Q: The target is a lipoyl-binding domain-containing protein from Chloroflexota.

Target sequence: MKTIIGVEPPMIEVYAPKLFPTLSIYDTLTVEKWYVEENDVIQPGDLLVSLETPPGFFDIPTPPSITAPHHVIQILVAEGDQARLGDLLIRLEPFSVNEQA

Starting nanobody: QVQLQESGGGTVQPGGSLKLSCSAAPELTLSENFVGWFRQAPGQEREFVAGISWRGDATYYADSVKGRFTISRDNAMNAVYLQMNSVKAEDTAVYYCAALPIQRLIVGSEPKIYWGQGTQVTVSS

Modelled complex:
Amino acid sequence: MKTIIGVEPPMIEVYAPKLFPTLSIYDTLTVEKWYVEENDVIQPGDLLVSLETPPGFFDIPTPPSITAPHHVIQILVAEGDQARLGDLLIRLEPFSVNEQA
Amino acid sequence: QVQLQESGGGTVQPGGSLKLSCSAAPELTLSENFVGWFRQAPGQEREFVAGISWRGDATYYADSVKGRFTISRDNAMNAVYLQMNSVKAEDTAVYYCAALPIQRLIVGSEPKIYWGQGTQVTVSS
């Protein structure tokens, strides 16, 4: 991985969010489905994961701060497993474009 | 149009009991919804009280009412109830029924919620 002078690659961490302030009545979420796998390269706007909550399903896309391709480094909660509010779900890093064939 | 209607509100003494009902028009099948009770006192934000899920009828309660209130569903009557026991002055509020259809949303999107008109509960000596 190459680092641009004076900038370390920012690790982007996506945490289990508070869904609906008025309906945040539960402290756990279930991972229904991952739309990505470790080592994938993802684009801004791609869906990452679907979470099941008591009122329904919520898709989490890349965070708004992501404006360039990112590499999926680590998925921390498997499909069917629960996460608490604030648990880390996935780690991303900026993807450095390498020359392609 | 009115799709949910609350009833059963009124005045009750501290330590007493009251049962609220939420019924829906036929086109809104409550068994296919997460149904919740919310309340709002003057000058306060609306807060969650209790809910019942479409999945296995799992129930959820705010800490402030746990052990005192019980939510239940009657699918034949297309209704949801809130049994309020051991009521306190702090329970004084307008109580709203809300139904959330099973939905798939992107985080940050506004969910579709059907709200009732509200029913007043007053706990006073």

A: All structures and binding effects here are model predictions, so experiments could show something different.

Q: Numbering each chain sequentially, what do the binder edits Phe34 to Trp and Pro111 to Tyr do?

A: The prediction is about level, so the parent sequence stays. In CDR1, Trp34 keeps target Pro54 and Pro55 and trades Ile25 for a hydrogen bond with Tyr26. In CDR3, Tyr111 meets target Phe20, as proline does. Binder Trp54 loses a hydrogen bond, possibly offsetting the new one.

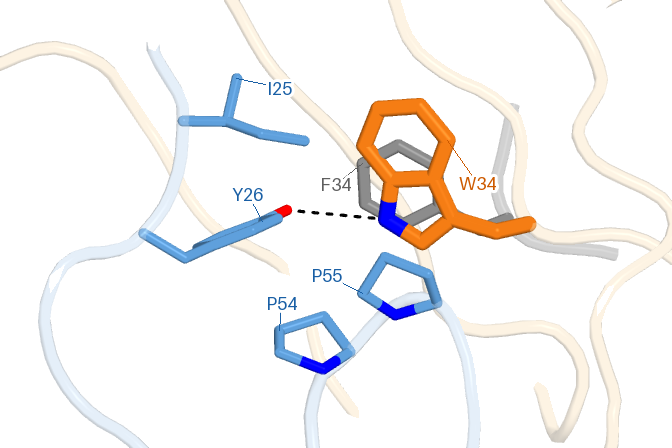
Phe34 to Trp, old side chain gray and new orange, with target Ile25, Tyr26, Pro54 and Pro55 in blue. Here and below, any dashes link polar atoms that lie close in one sampled model; the discussion ignores those that don't recur across predictions.

Q: What about Arg104 to Lys with Leu105 to Pro, in CDR3?

A: This variant comes out behind in the prediction. Lysine keeps the salt bridge to target Glu32 but loses the one to Asp59 and the hydrogen bond to Ser50. Proline, lacking an amide hydrogen, drops the backbone bond to target Phe57. Either edit could be responsible.

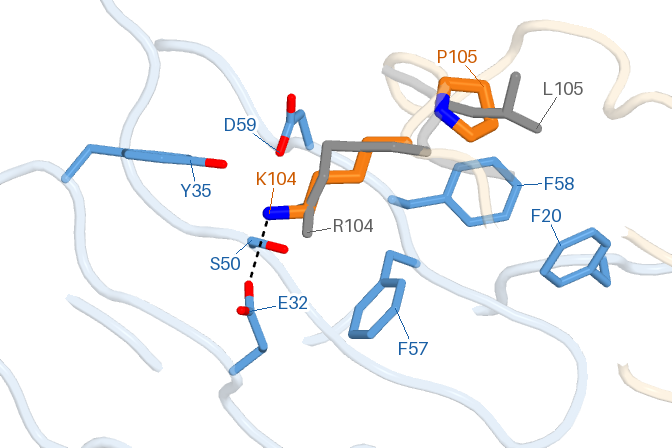
Arg104 to Lys and Leu105 to Pro, with target Glu32, Ser50, Phe57 and Asp59.

Q: And Leu105 to Phe with Ile106 to Val?

A: It is a predicted loss, which the contacts do not explain. Phe105 retains the backbone bonds to target Phe57 and Asp59 and still lies against Phe58, while Val106 still meets target Pro61.

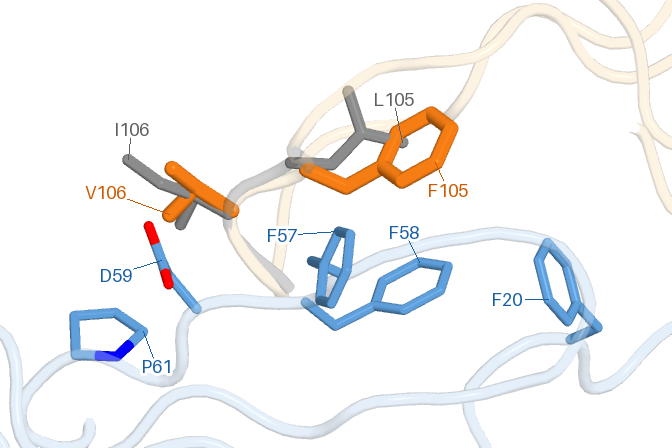
Leu105 to Phe and Ile106 to Val, with target Phe58 and Pro61.

Q: How does Arg104 to Val with Leu105 to Ile fare?

A: The modelled interface deteriorates, and the binder sits differently. Arginine's salt bridges disappear, Val104 settles against hydrophobic target Leu19, Phe58 and Ile60, and Ile105 has no consistent partner. The charged contacts may help hold the loop in register.

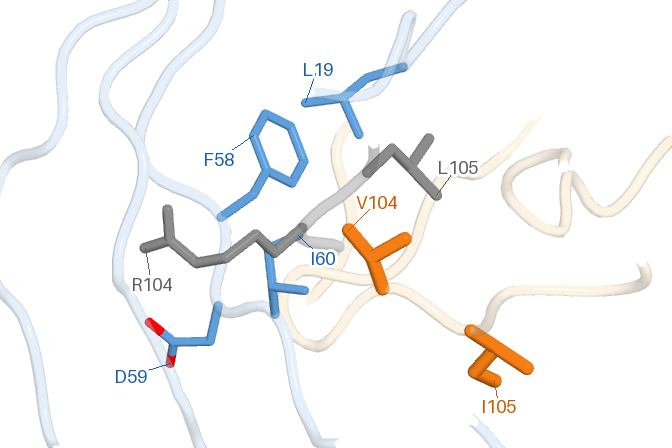
Arg104 to Val and Leu105 to Ile near target Leu19, Phe58 and Ile60, with the old binder overlaid on the new pose.

Q: What happens with Phe34 to Leu and, in CDR3, Leu100 to Phe?

A: The pair falls behind in the prediction. Leu34 keeps target Pro55 but exchanges Ile25 and Pro54 for Tyr26, and Phe100 leaves target Pro55 for Leu23. Thinner cover over the two proline rings is a plausible cause.

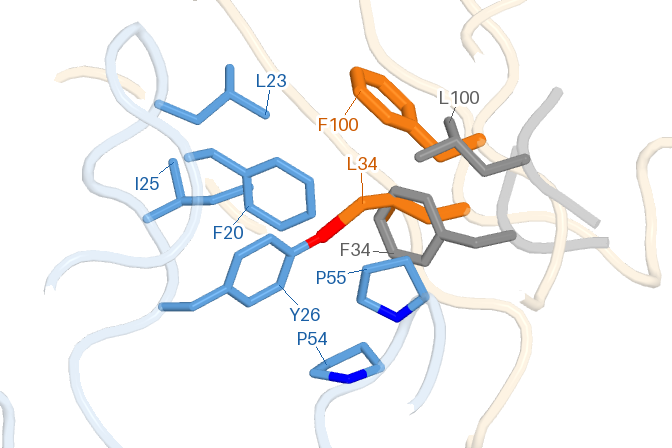
Phe34 to Leu and Leu100 to Phe, with target Leu23, Tyr26, Pro54 and Pro55.

Q: What of Pro101 to Phe with Arg104 to Tyr?

A: The predicted loss is large, and the binder cannot be placed reliably. In the parent sequence, CDR3's Pro101 only grazes target Pro55, whereas Arg104 bridges two acidic residues. Tyrosine cannot supply that charge, though removing proline could also unsettle the loop.

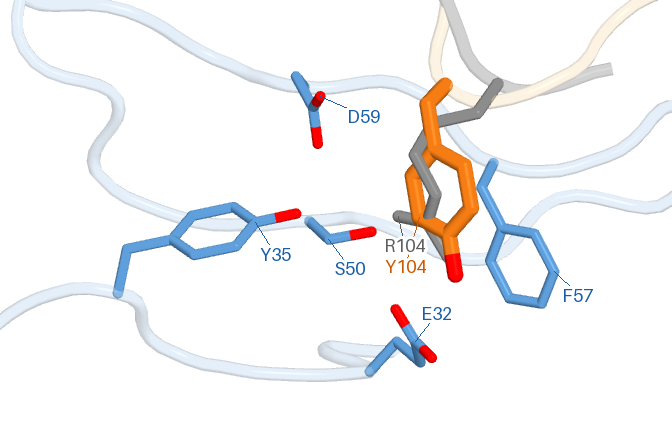
Arg104 to Tyr, with target Glu32, Ser50 and Asp59.

Q: And Phe34 to Ile with Tyr60 to Phe, in CDR2?

A: This comes out far behind in the prediction, with no dependable pose to read contacts from. Both original rings rest against target Pro54, so a branched isoleucine or the missing hydroxyl may disturb that fit.

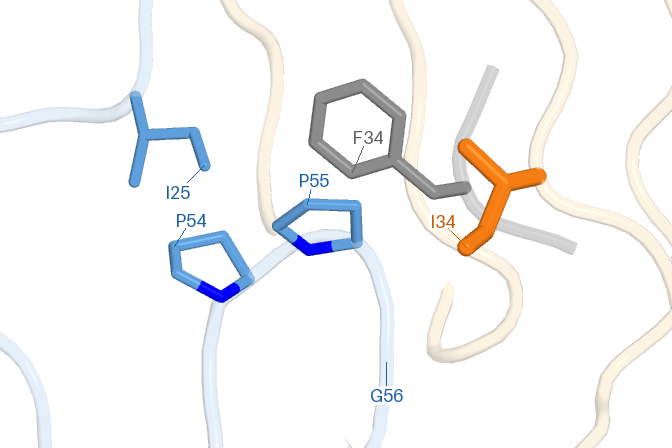
Phe34 to Ile, with target Ile25, Pro54 and Pro55.

Q: What do Val107 to Arg and Pro111 to Trp do in CDR3?

A: They bring a predicted loss. Arg107 keeps the backbone bond to target Asp59 and contact with Pro17 and Ile60, but loses Leu19. Trp111 reaches beyond target Phe20 to Pro55, Gly56 and Phe58. Putting a charge on a hydrophobic patch may outweigh that added contact.

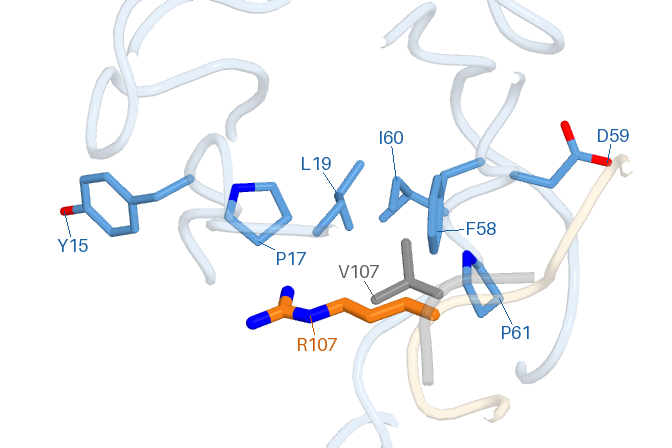
Val107 to Arg, with target Pro17, Leu19, Asp59 and Ile60.

Q: How about Pro101 to Val with Pro111 to Tyr?

A: This variant comes out ahead in the prediction and becomes the parent sequence. Val101 has no lasting target contact, and Tyr111 stays on target Phe20. The benefit may be indirect: binder Ile102 shifts from target Phe57 to Phe20, and binder Trp54 gains contact with target Gly56 and a hydrogen bond to the Pro55 backbone. Neither edit can be credited alone.

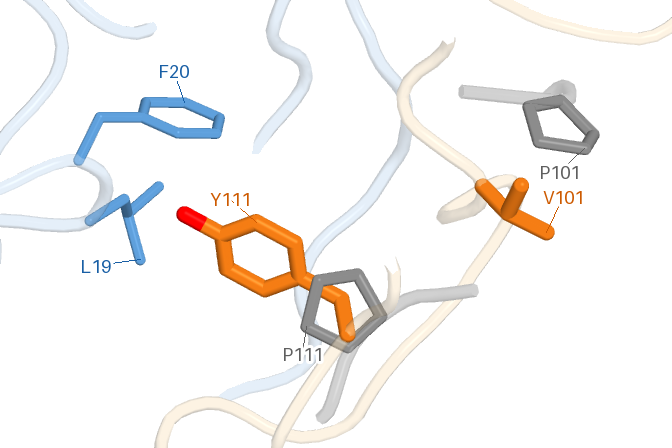
Pro101 to Val and Pro111 to Tyr, with target Leu19 and Phe20.

Q: What follows from Arg55 to Leu in CDR2 and Ile102 to Arg in CDR3?

A: The modelled interface deteriorates sharply. Leu55 gives up the salt bridge to target Glu52. Ile102 nestles among target Phe20, Pro55, Gly56 and Phe58, while arginine merely brushes Pro55 and Gly56, probably a poor match for this nonpolar surface. Binder Trp54 also loses its hydrogen bond.

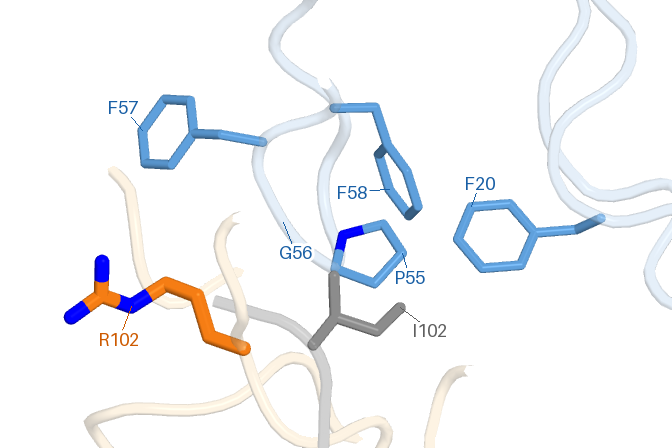
Ile102 to Arg, with target Phe20, Pro55, Gly56 and Phe58.

Q: And Arg104 to His with Ile106 to Tyr?

A: A large predicted loss results, leaving the binder's placement uncertain. Histidine is shorter than arginine and mostly neutral, so it is unlikely to bridge target Glu32 and Asp59. Tyrosine may also be too bulky where isoleucine meets target Pro61.

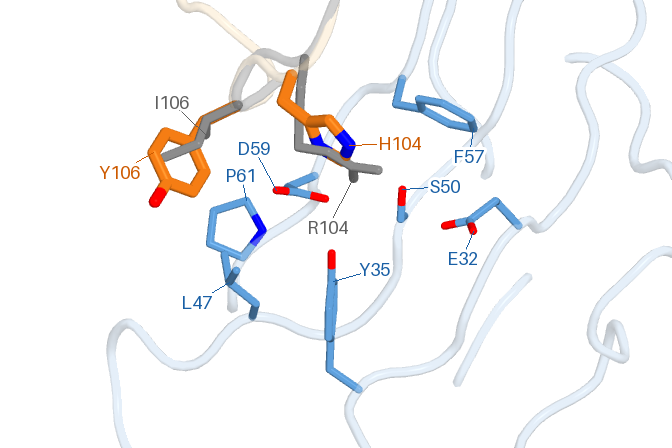
Arg104 to His and Ile106 to Tyr, with target Glu32, Asp59 and Pro61.

Q: What about Trp54 to Tyr, in CDR2, with Ile102 to Phe?

A: The modelled interface improves, and both edits join the parent sequence. Phe102 meets the same target Phe20, Pro55, Gly56 and Phe58, perhaps filling that aromatic site better. Tyr54 loses tryptophan's hydrogen bond and only skims the target, while binder framework Phe38 gains target Ile25. The two edits' contributions cannot be separated.

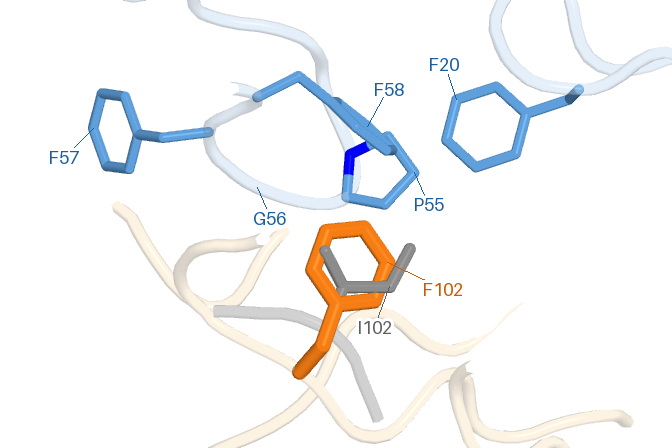
Ile102 to Phe, with target Phe20, Pro55, Gly56 and Phe58.

Q: How does Ser53 to Ile, in CDR2, fare with Arg104 to Thr?

A: It lands far behind in the prediction, without a trustworthy pose. In the parent sequence, Ser53 hydrogen-bonds to the backbone of target Pro54, and Arg104 to target Tyr35 and Ser50 alongside its salt bridges. Isoleucine lacks the hydroxyl and threonine the reach and charge, so both could contribute.

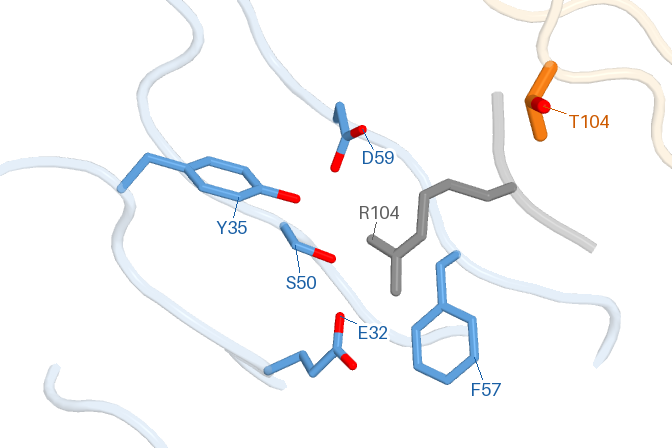
Arg104 to Thr, overlaid on the earlier pose, with target Glu32, Tyr35, Ser50 and Asp59.

Q: And Tyr54 to Leu with Leu105 to Pro?

A: The predicted loss is large, and no convincing arrangement emerges. Tyr54 has little contact to lose, so suspicion falls on proline interrupting the backbone pairing with target Phe57, as in the earlier Pro105 variant. Neither variant isolates it, however.

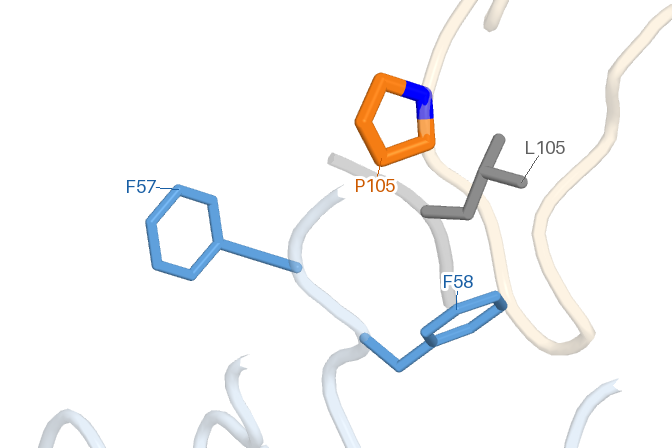
Leu105 to Pro, overlaid on the earlier pose, with target Phe57 and Phe58.

Q: What do Phe34 to Ser and Tyr60 to Phe do?

A: The modelled interface deteriorates greatly. Ser34 gains a hydrogen bond to the backbone of target Pro55 but leaves Pro54, which Phe60 still touches. Binder Arg55 loses target Phe57 and its bonds to the Thr53 and Pro54 backbone. The Phe34 ring may support this region, though Tyr60's hydroxyl could matter too.

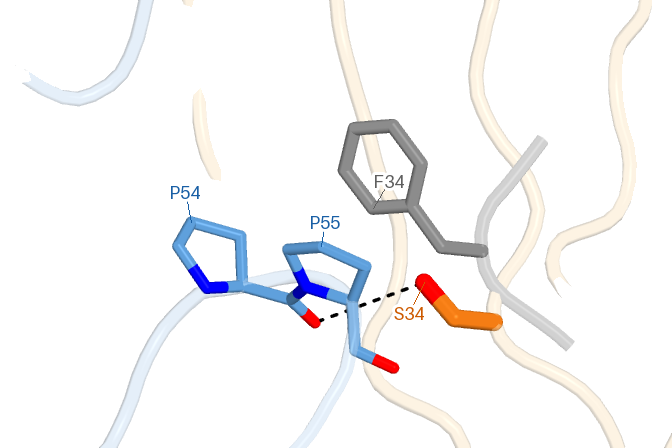
Phe34 to Ser, with target Pro54 and Pro55.

Q: What about Ser53 to Trp with Phe102 to Val?

A: This variant comes out far behind in the prediction. The smaller Val102 loses target Phe20 and Phe58. Trp53 still bonds to the backbone of target Pro54, but its bulk may disturb binder Arg55, whose hydrogen bonds to the target backbone disappear.

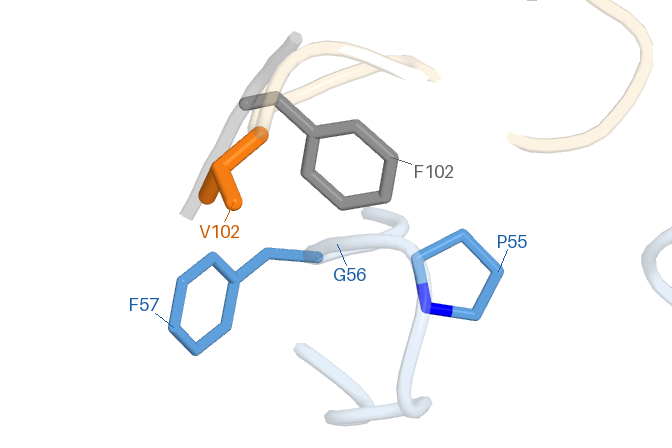
Phe102 to Val near target Pro55, Gly56 and Phe57, with the old binder overlaid on the new pose.

Q: Which design is best overall?

A: It carries Trp54 to Tyr, Pro101 to Val, Ile102 to Phe and Pro111 to Tyr. The predicted gain over the start is large, with moderate confidence in the interface.

Final sequence: QVQLQESGGGTVQPGGSLKLSCSAAPELTLSENFVGWFRQAPGQEREFVAGISYRGDATYYADSVKGRFTISRDNAMNAVYLQMNSVKAEDTAVYYCAALVFQRLIVGSEYKIYWGQGTQVTVSS

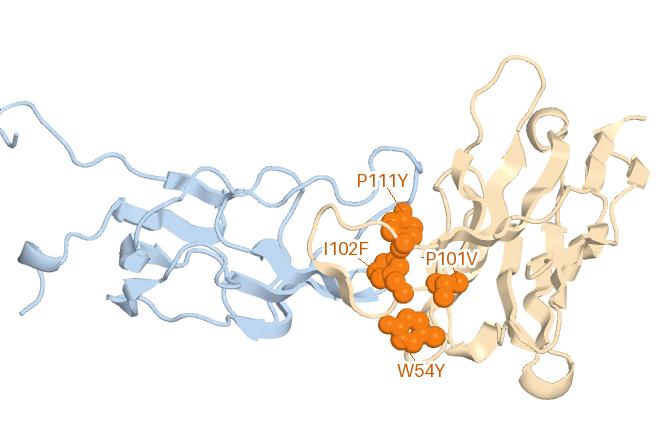
The final complex, target pale blue and binder pale orange, with the changed side chains as orange spheres.

Q: What does this target want from a binder?

A: The predictions favor a CDR3 that pairs backbone to backbone, through Gln103, Leu105 and Val107, with the target strand at Phe57 and Asp59. They favor binder arginines at 104, for target Glu32 and Asp59, and at 55, for target Glu52. Nonpolar surfaces suit binder Phe102 against target Phe20 and Phe58, binder Val107 against target Leu19 and Ile60, and an aromatic at binder position 34 over target Pro54 and Pro55, with the binder's small Ser53 and its Tyr60 nearby.

Because the edits come in pairs, these preferences are inferences. The predictions argue against replacing binder Arg104, placing proline at 105, adding charge at 102 or 107, enlarging 53, or shrinking 34 or 102.